Antibody Fv variants against the ribonuclease P protein component

Target, the ribonuclease P protein component from Planctomycetota: MTQFLFPKFRHLRKAGEFQHVYGLRQRAGDSHLLIFAAANSHPYTRIGLSVSKKHGNAVTRQRIKRLMREAFRLSQHEIPGGLDLILIPRQDSGAGLEDYQTSLLRLSRKLARRLLPEIRDEDGRPAAQGNSREGG

Starting Fv: VH: QVQLVQSGAEVKKPGASVKVSCKASGYTFTDAQIHWVRQAPGQGLEWMGYIDPKEDVTKYNEKFKGKATMTSDTSASTAYMELSSLRSDDTAVYYCARIYRGGKNVLDYWGQGTTVTVSS VL: DIVMTQSPSTLSASVGDRVTITCKASQSVDEDVAWYQQKPGKAPKLLISDASKLRSGVPSRFSGSGSGTEFTLTISSLQPDDFATYFCQQLLIGPYTFGQGTKLEIK

The two are predicted to dock like this:
């Protein structure tokens, strides 16, 4: 499983990064997961996790975080690049690993369709890279 | 102009191996995945897997695990697929196609295909 | 695996006809469906992404619709150049399966 590493550059870490994503108010959700998103200027997607005391005790929260991190780790090369995502688990959803994987793929693709530029054929096509919604 | 150019047709005996190449041009090679698609004579399209050359990551359709090995050479902007222990039912046209990262999740550019014929 | 079932397998139509090809997914794939055209001896060519987004350079007589489990490709006025085999593909969950194809014969 070494080829599915989760390196630090794929993490949102700073409060300002979370505040920026939340401030854009771009979100999608389903029965397992709520995701806030912003376009970024990277060819890859980064994630942050938001799991609070309302999601359970410390043991429960750590289990949920582990499942969401694992879902991203296993799916990261199939998730659209160019997004900063904040993952928020639904309360009491009973989600397992496969549920989080499916939700992550579906919701990230929905958000990418909304937030990222289209890729066209070679005739006049703008590249998706460098066309950040952050005013790049 | 994005282009994927594949190596030429191959005729092999059962038990042999073949390595098909797919040379990319017109874009930054590490900005896209290379996917491999099989089409047996008179049949439809089968997705085999991909290589992501940025991190040298592969994912296979379970049907082709152990049969196909996907690699890339970033310095040559080339992806490869090796088929091992060839049988007559491996006879097919093999296509490479790309999915551009950070864009639509679709196979937007295709190679011309490589015919592999396995016969005794 | 998500199964994509196309119908019909073969379709005969005349120039100028409106034709519709359908693709049914065994479970929801949202809008993550592409349509491809393949002519004999050639690689597939992308026509439609995201179920309904026409690729630049593809004639406007082609259109796509659908969401969830049912998708259609429509050619509003069939031209001689449209003789080909058409494939749908789901791109939500790997393996990224194709439909079995629809051969469009112009008569």
């Amino acid at each position: 499983m070494t080829q599915f590493l989760f390196p630090k550059f794929r993490h949102l870490r700073k409060a300002g990064e979370f505040q920026h994503v939340y401030g854009l108010r771009q979100r999608a959700g389903d029965s397992h997961l709520l995701i806030f998103a912003a376009a970024n200027s990277h060819p890859y997607t980064r994630i942050g996790l938001s799991v609070s005391k309302k999601h359970g005790n410390a043991v429960t929260r750590q289990r949920i975080k582990r499942l969401m991190r694992e879902a991203f780790r296993l799916s990261q090369h199939e998730i659209p690049g160019g997004l900063d995502l904040i993952l928020i688990p639904r309360q009491d959803s009973g989600a397992g690993l496969e549920d989080y994987q499916t939700s992550l793929l579906r919701l990230s693709r929905k958000l990418a369709r909304r937030l990222l530029p289209e890729i066209r054929d070679e005739d006049g096509r703008p590249a998706a890279q460098g066309n950040s919604r952050e005013g790049g | 102009q994005v282009q994927l150019v594949q190596s030429g047709a191959e005729v092999k005996k059962p038990g042999a191996s073949v390595k098909v190449s797919c040379k990319a041009s017109g874009y930054t090679f590490t900005d896209a995945q290379i996917h491999w698609v099989r089409q047996a004579p008179g049949q439809g399209l089968e997705w085999m897997g991909y290589i992501d050359p940025k991190e040298d990551v592969t994912k296979y359709n379970e049907k082709f695990k152990g049969k196909a090995t996907m690699t890339s050479d970033t310095s040559a902007s080339t992806a490869y697929m090796e088929l091992s222990s060839l049988r007559s039912d491996d006879t097919a046209v093999y296509y490479c196609a790309r999915i551009y990262r950070g864009g639509k999740n679709v196979l937007d550019y295709w190679g011309q295909g490589t015919t592999v014929t396995v016969s005794s | 695996d998500i199964v994509m079932t196309q119908s019909p397998s073969t379709l005969s139509a005349s120039v100028g006809d409106r034709v519709t090809i359908t693709c049914k997914a065994s479970q929801s794939v949202d809008e993550d469906v592409a349509w491809y055209q393949q002519k004999p001896g050639k690689a597939p060519k992308l026509l439609i992404s995201d179920a309904s987004k026409l690729r630049s350079g593809v004639p406007s007589r082609f259109s796509g619709s659908g969401s969830g489990t049912e998708f259609t490709l429509t050619i509003s006025s069939l031209q001689p150049d449209d003789f080909a085999t058409y494939f749908c593909q789901q791109l939500l969950i790997g393996p990224y399966t194709f439909g079995q194809g629809t051969k469009l014969e112009i008569k």

The site has two main patches. VH meets the target's His77–Glu78 loop, Gln3 and Arg10, while acidic VL loops face a helix carrying Arg106, Arg109 and Arg113. Binder residues are marked VH or VL and numbered sequentially along each chain; unmarked residues are the target's. All structures and binding effects here, however plausible, are computed rather than measured. Each candidate is compared with the parent sequence, meaning the best design so far.

1. VH Lys54 to Glu and VH Val57 to Tyr both fall in CDR-H2. The lysine grazes Pro43 and Tyr44, and the valine rests against Gln3 and His77. Predicted affinity declines steeply from the parent sequence. No reliable pose emerges, so crowding by the tyrosine is only a guess.

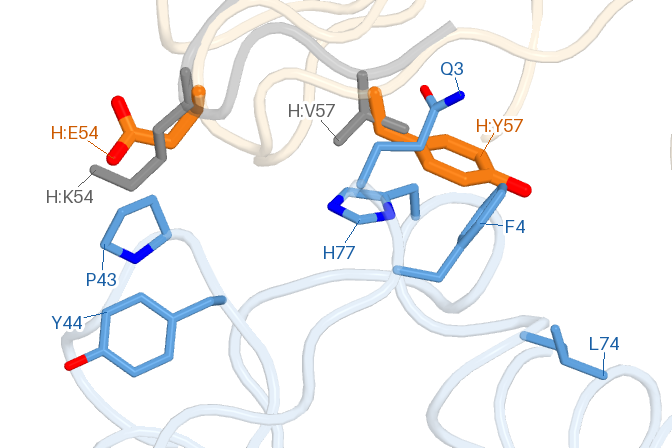
VH Val57 to Tyr and VH Lys54 to Glu, overlaid on the parent pose near Gln3, Pro43 and His77, with old side chains gray, new ones orange and target residues blue. Dashes in these pictures mark polar contacts in a single prediction; only those that persist from model to model count as bonds in the text.

2. This candidate combines VH Glu55 to Thr, VL Ser28 to Asp and VL Leu92 to Thr. The glutamate pairs with Arg10 and hydrogen-bonds to His77, while the serine and leucine contact Arg106. Modeling suggests much looser binding, with no dependable pose. Losing the acid beside Arg10 may contribute.

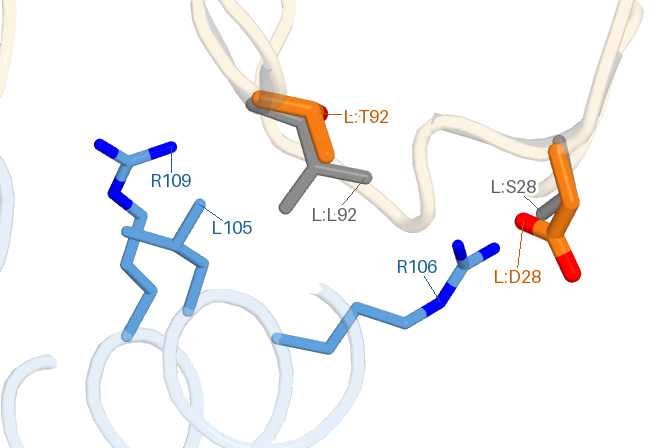
VL Leu92 to Thr and VL Ser28 to Asp, overlaid near Leu105, Arg106 and Arg109.

3. VH Lys104 to Phe, VH Tyr109 to Ser and VL Leu92 to Lys replace residues lying against Glu118, Asp121 and Arg106, respectively. The Fv is expected to bind far less avidly. Its placement is uncertain, but the basic helix could repel the new lysine.

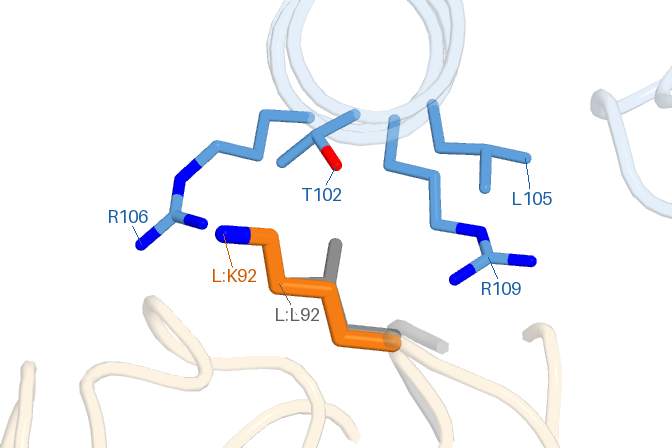
VL Leu92 to Lys, overlaid near Thr102, Leu105, Arg106 and Arg109.

4. VH Arg101 to Lys alters a positive residue close to Arg10, and VL Ser28 to Trp replaces a hydrogen-bond partner of Arg106. As for binding, the prediction is much looser. There is no trustworthy pose to explain it, though lysine keeps the like charge and tryptophan adds considerable bulk.

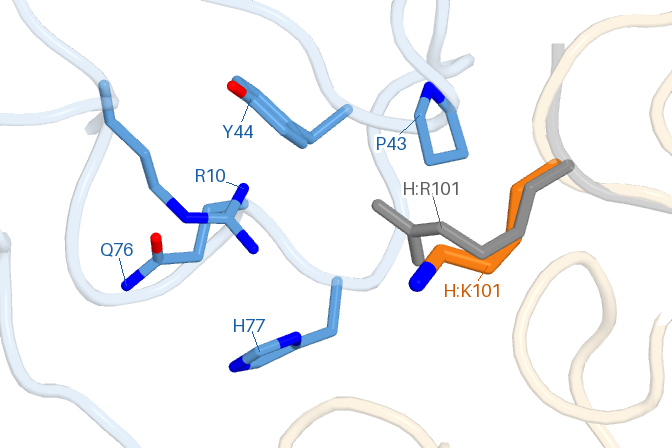
VH Arg101 to Lys, near Arg10, Pro43 and His77.

5. VH Glu55 to Trp and VH Val57 to Thr change the salt-bridge partner of Arg10 and the packing against Gln3 and His77. Computed affinity falls far below the parent sequence, and the pose is unresolved. Lost charge pairing and a more polar packing surface are both plausible causes.

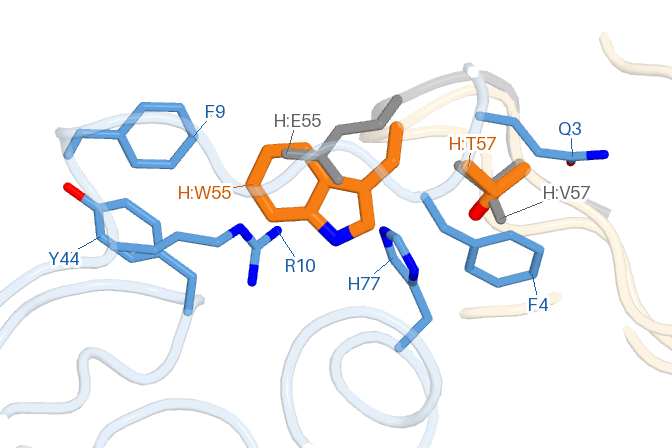
VH Glu55 to Trp and VH Val57 to Thr, overlaid near Gln3, Arg10 and His77.

6. VH Asp31 to Ser comes with VH Thr58 to Gly. The aspartate skims Pro43, and the threonine hydrogen-bonds to Gln3. The modeled complex suggests essentially unchanged binding, so the parent sequence stays. Neither new residue holds a steady contact, but the pose shifts, bringing VH Arg101 to the His77 backbone and VL Ile93 to Thr102. Such gains may offset the losses.

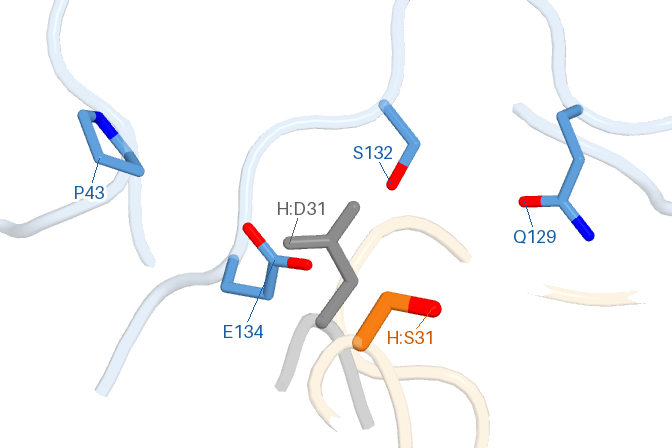
VH Asp31 to Ser, with Pro43, Gln129, Ser132 and Glu134.

7. The substitutions are VH Val57 to His, VH Asn105 to Asp and VL Leu92 to Trp. The valine meets Gln3 and His77, the asparagine brushes Arg109, and the leucine leans on Arg106. By prediction, this Fv may well bind far less avidly. No clear pose results; the larger rings might fit poorly.

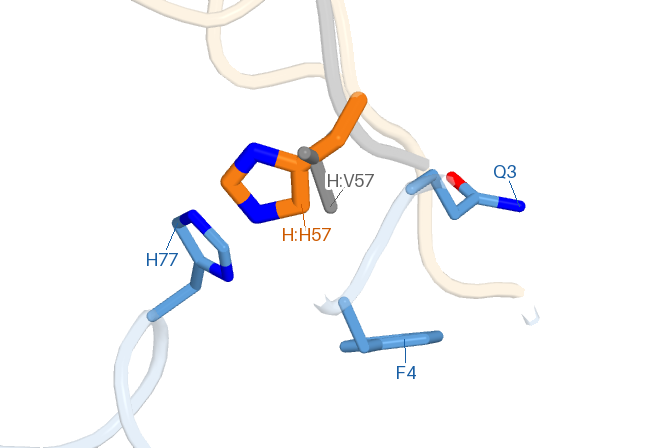
VH Val57 to His, overlaid near Gln3, Phe4 and His77.

8. VH Gln33 to Asn, VH Arg101 to Asn and VL Leu92 to Phe replace residues facing the His77 backbone, Arg10 and Arg106, respectively. For this set, modeled binding is looser. VH Asn33 keeps the His77 hydrogen bond, VH Asn101 bonds backbone to backbone with Gly81, and VL Phe92 stays against Arg106 while its backbone bonds to Arg109. However, the shifted pose breaks the hydrogen bonding between VL Ser28 and Arg106 and the packing of VH Tyr109 against Asp121, which may outweigh the gains.

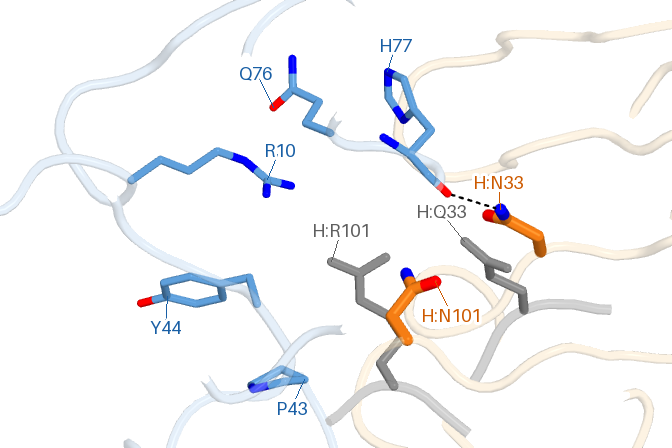
VH Arg101 to Asn and VH Gln33 to Asn, near Arg10, Pro43 and His77.

9. VH Glu55 to Gln and VH Val57 to Thr revisit the CDR-H2 contacts with Arg10, Gln3 and His77. Predicted affinity drops sharply, without a settled pose. Both substitutions roughly preserve size, which suggests that charge or polarity matters here, though their effects cannot be separated.

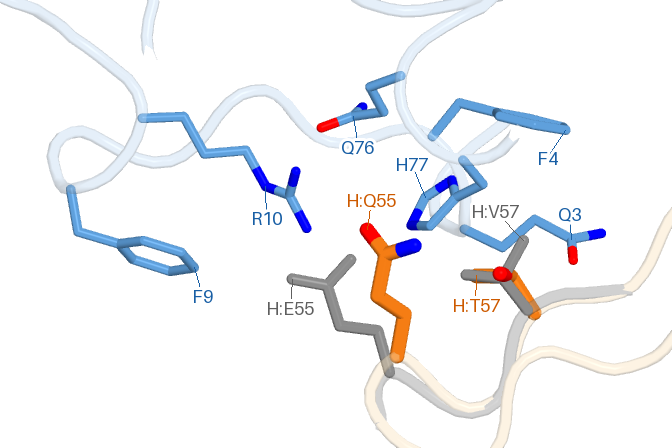
VH Glu55 to Gln and VH Val57 to Thr, overlaid near Gln3, Arg10 and His77.

10. This candidate carries VH Arg101 to His, VH Lys104 to Pro and VL Lys53 to Arg. The original arginine sits near Arg10, and both lysines touch Glu118, the VL one only faintly. Modeling suggests greatly loosened binding and gives no reliable contacts. Proline at this position might distort CDR-H3.

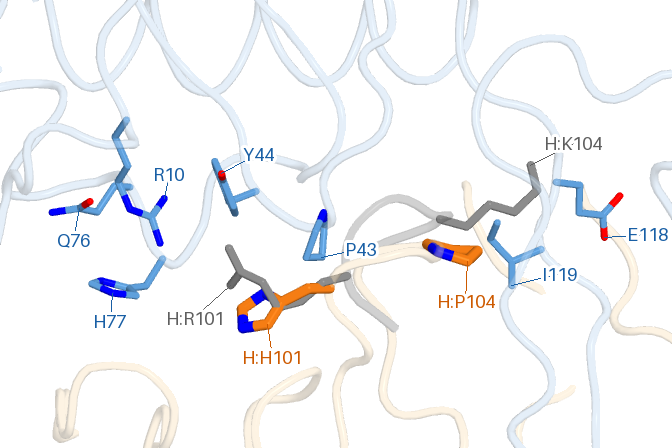
VH Arg101 to His and VH Lys104 to Pro, with Arg10, His77 and Glu118.

11. VH Lys59 to Leu, VH Tyr100 to Met and VL Leu92 to Val come together. The lysine pairs with Glu78, the tyrosine grazes Ile119 and Arg125, and VL Leu92 contacts Arg106. Much less avid binding is expected. The pose is uncertain, but leucine cannot supply the salt bridge to Glu78, a likely cost.

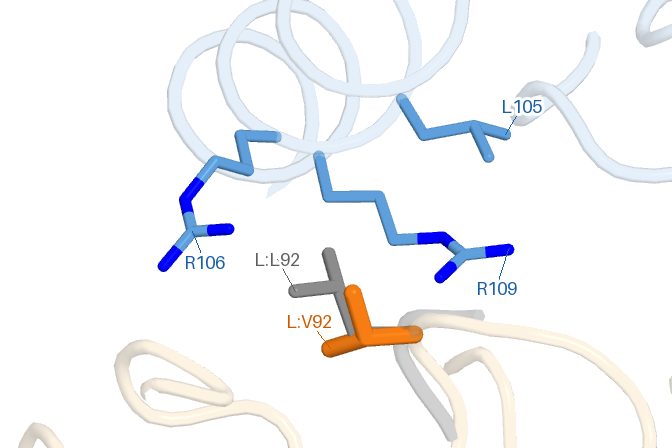
VL Leu92 to Val, overlaid near Leu105, Arg106 and Arg109.

12. VL Arg55 to Tyr and VL Leu92 to Gln replace side chains resting on Asp121 and Arg106. For this pair, computed binding is far looser. With no credible pose, the contacts cannot explain why.

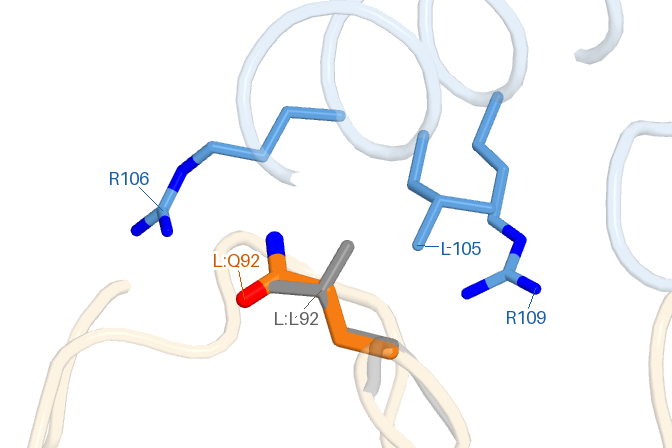
VL Leu92 to Gln, overlaid near Leu105, Arg106 and Arg109.

13. VH Tyr100 to Asp joins VL Asp32 to Pro and VL Leu91 to Phe. The tyrosine skims Ile119 and Arg125, VL Asp32 touches Arg109 and pairs with Arg113, and the leucine backbone bonds to Arg109. Predicted affinity declines heavily, leaving no firm pose. Proline or phenylalanine may disturb the loops around Arg109.

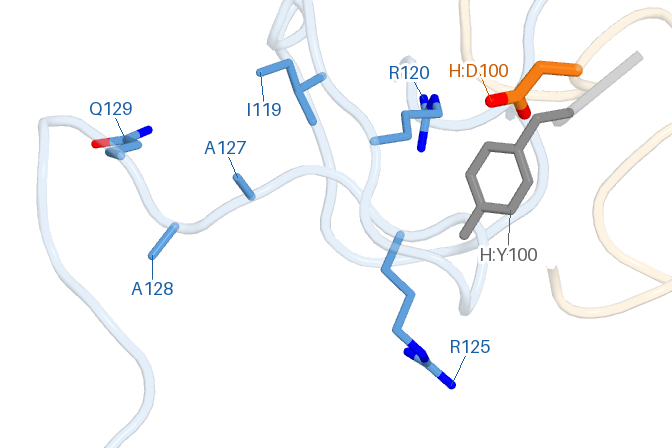
VH Tyr100 to Asp, near Ile119, Arg120 and Arg125.

14. VH Glu55 to Ser, VH Thr58 to Ala and VL Asp50 to Tyr change partners of Arg10, Gln3 and Arg113, respectively. The model suggests much weaker binding and cannot place the Fv reliably. The lost acids seem the likelier cause, since candidate 6 tolerates replacing the threonine.

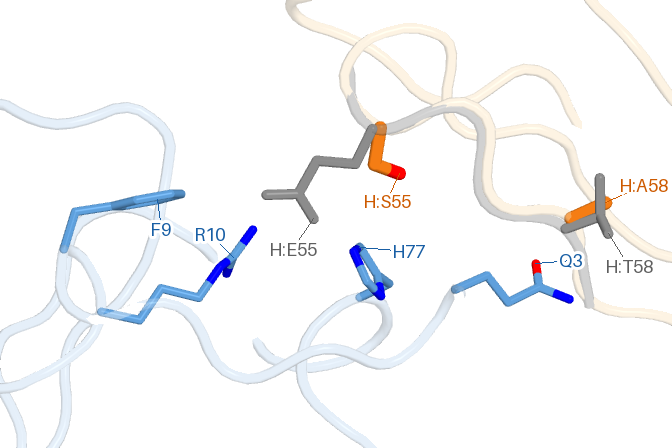
VH Glu55 to Ser and VH Thr58 to Ala, overlaid near Gln3, Arg10 and His77.

15. VH Gly102 to Arg and VH Asn105 to Pro both lie in CDR-H3. The glycine only brushes Gly81 and Leu116, as the asparagine does Arg109. By prediction, the Fv may well bind more avidly, and this becomes the parent sequence. VH Arg102 hydrogen-bonds to the Asn40 and His42 backbones and rests on Gly82, while VH Pro105 lightly touches Pro80 and Arg109. The pose shifts, adding contacts from neighboring CDR-H3 residues to Pro43, Gly81 and Arg120. Arginine's reach and proline's rigidity could both help, but neither is tested alone.

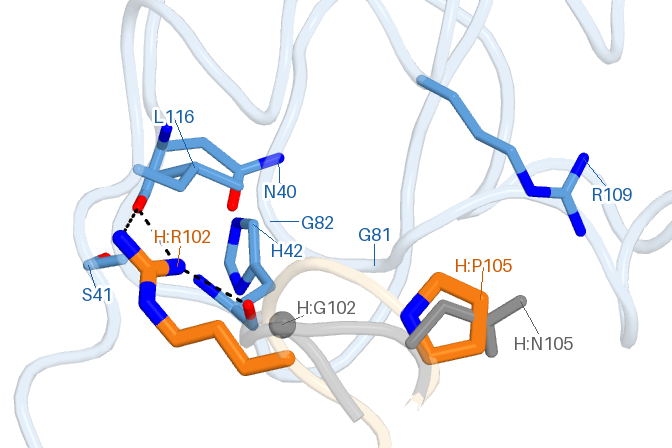
VH Gly102 to Arg and VH Asn105 to Pro, with Asn40, His42, Gly82 and Arg109.

16. The substitutions are VH Arg101 to Asn, VL Asp32 to Phe and VL Lys53 to Arg. In the parent sequence, VH Arg101 contacts Pro43 and the Gly81 backbone, the aspartate touches Arg109 and pairs with Arg113, and the lysine has no steady partner. Here predicted binding is tighter, and all three carry forward. VH Asn101 keeps the Gly81 bond, VL Phe32 lies against Arg106 and Arg109, and VL Arg53 pairs with Asp123 while touching the like-charged Arg113. In the shifted pose, VL Asp30 also reaches Lys110. Aromatic packing and new charge pairs plausibly repay the lost salt bridge.

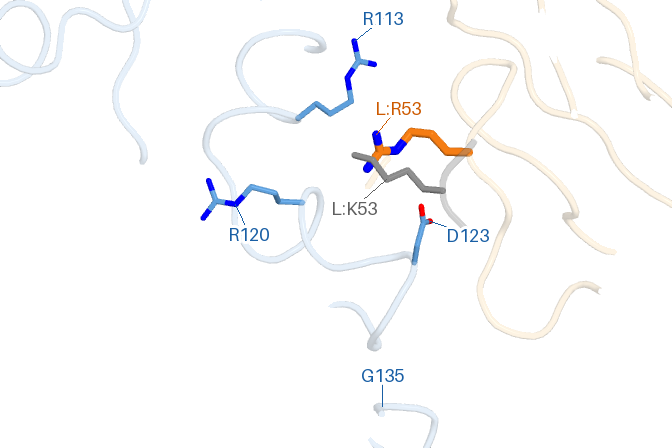
VL Lys53 to Arg, with Arg113, Arg120 and Asp123.

Candidate 16 is the best overall, with predicted binding far better than the start. It carries VH Arg101 to Asn, VH Gly102 to Arg, VH Asn105 to Pro, VL Asp32 to Phe and VL Lys53 to Arg.

Final Fv: VH: QVQLVQSGAEVKKPGASVKVSCKASGYTFTDAQIHWVRQAPGQGLEWMGYIDPKEDVTKYNEKFKGKATMTSDTSASTAYMELSSLRSDDTAVYYCARIYNRGKPVLDYWGQGTTVTVSS VL: DIVMTQSPSTLSASVGDRVTITCKASQSVDEFVAWYQQKPGKAPKLLISDASRLRSGVPSRFSGSGSGTEFTLTISSLQPDDFATYFCQQLLIGPYTFGQGTKLEIK

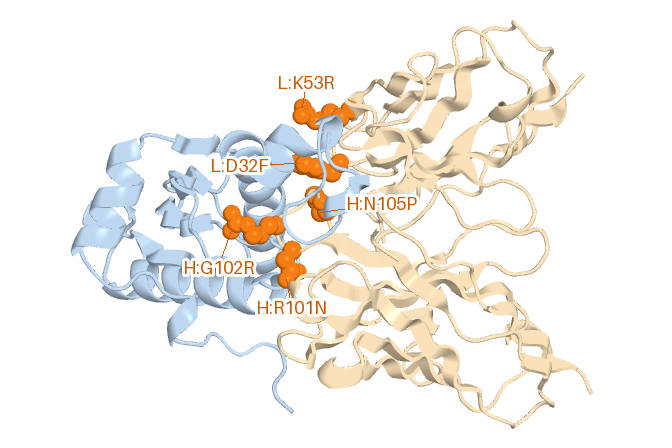
The final complex, with the target pale blue, the Fv pale orange and side chains differing from the start as orange spheres.

The predictions favor matching charge patch by patch. Around His77, that means an acid at VH 55 for Arg10 and a lysine at VH 59 for Glu78, supported by hydrogen bonds from VH Gln33 and VH Tyr50 and a compact nonpolar residue at VH 57. Along the basic helix, they favor acids at VL 30, 31 and 50, with VL Phe32 and VL Leu92 lying against arginine side chains. Positive residues suit the acidic stretch beyond it: in the final model, VH Arg102 pairs with Glu118, and VH Lys104 and VL Arg53 pair with Asp123. VH Asn101 and VH Pro105 help seat CDR-H3 against Gly81 and Arg109.

The predictions argue against removing the charges at VH 55, VH 59 or VL 50, or replacing VH Val57, VH Lys104 or VL Leu92. Those cautions all come from combined substitutions, so context matters: VH Asn101 and VL Arg53 each appear both in a candidate predicted to bind more weakly and in the best one.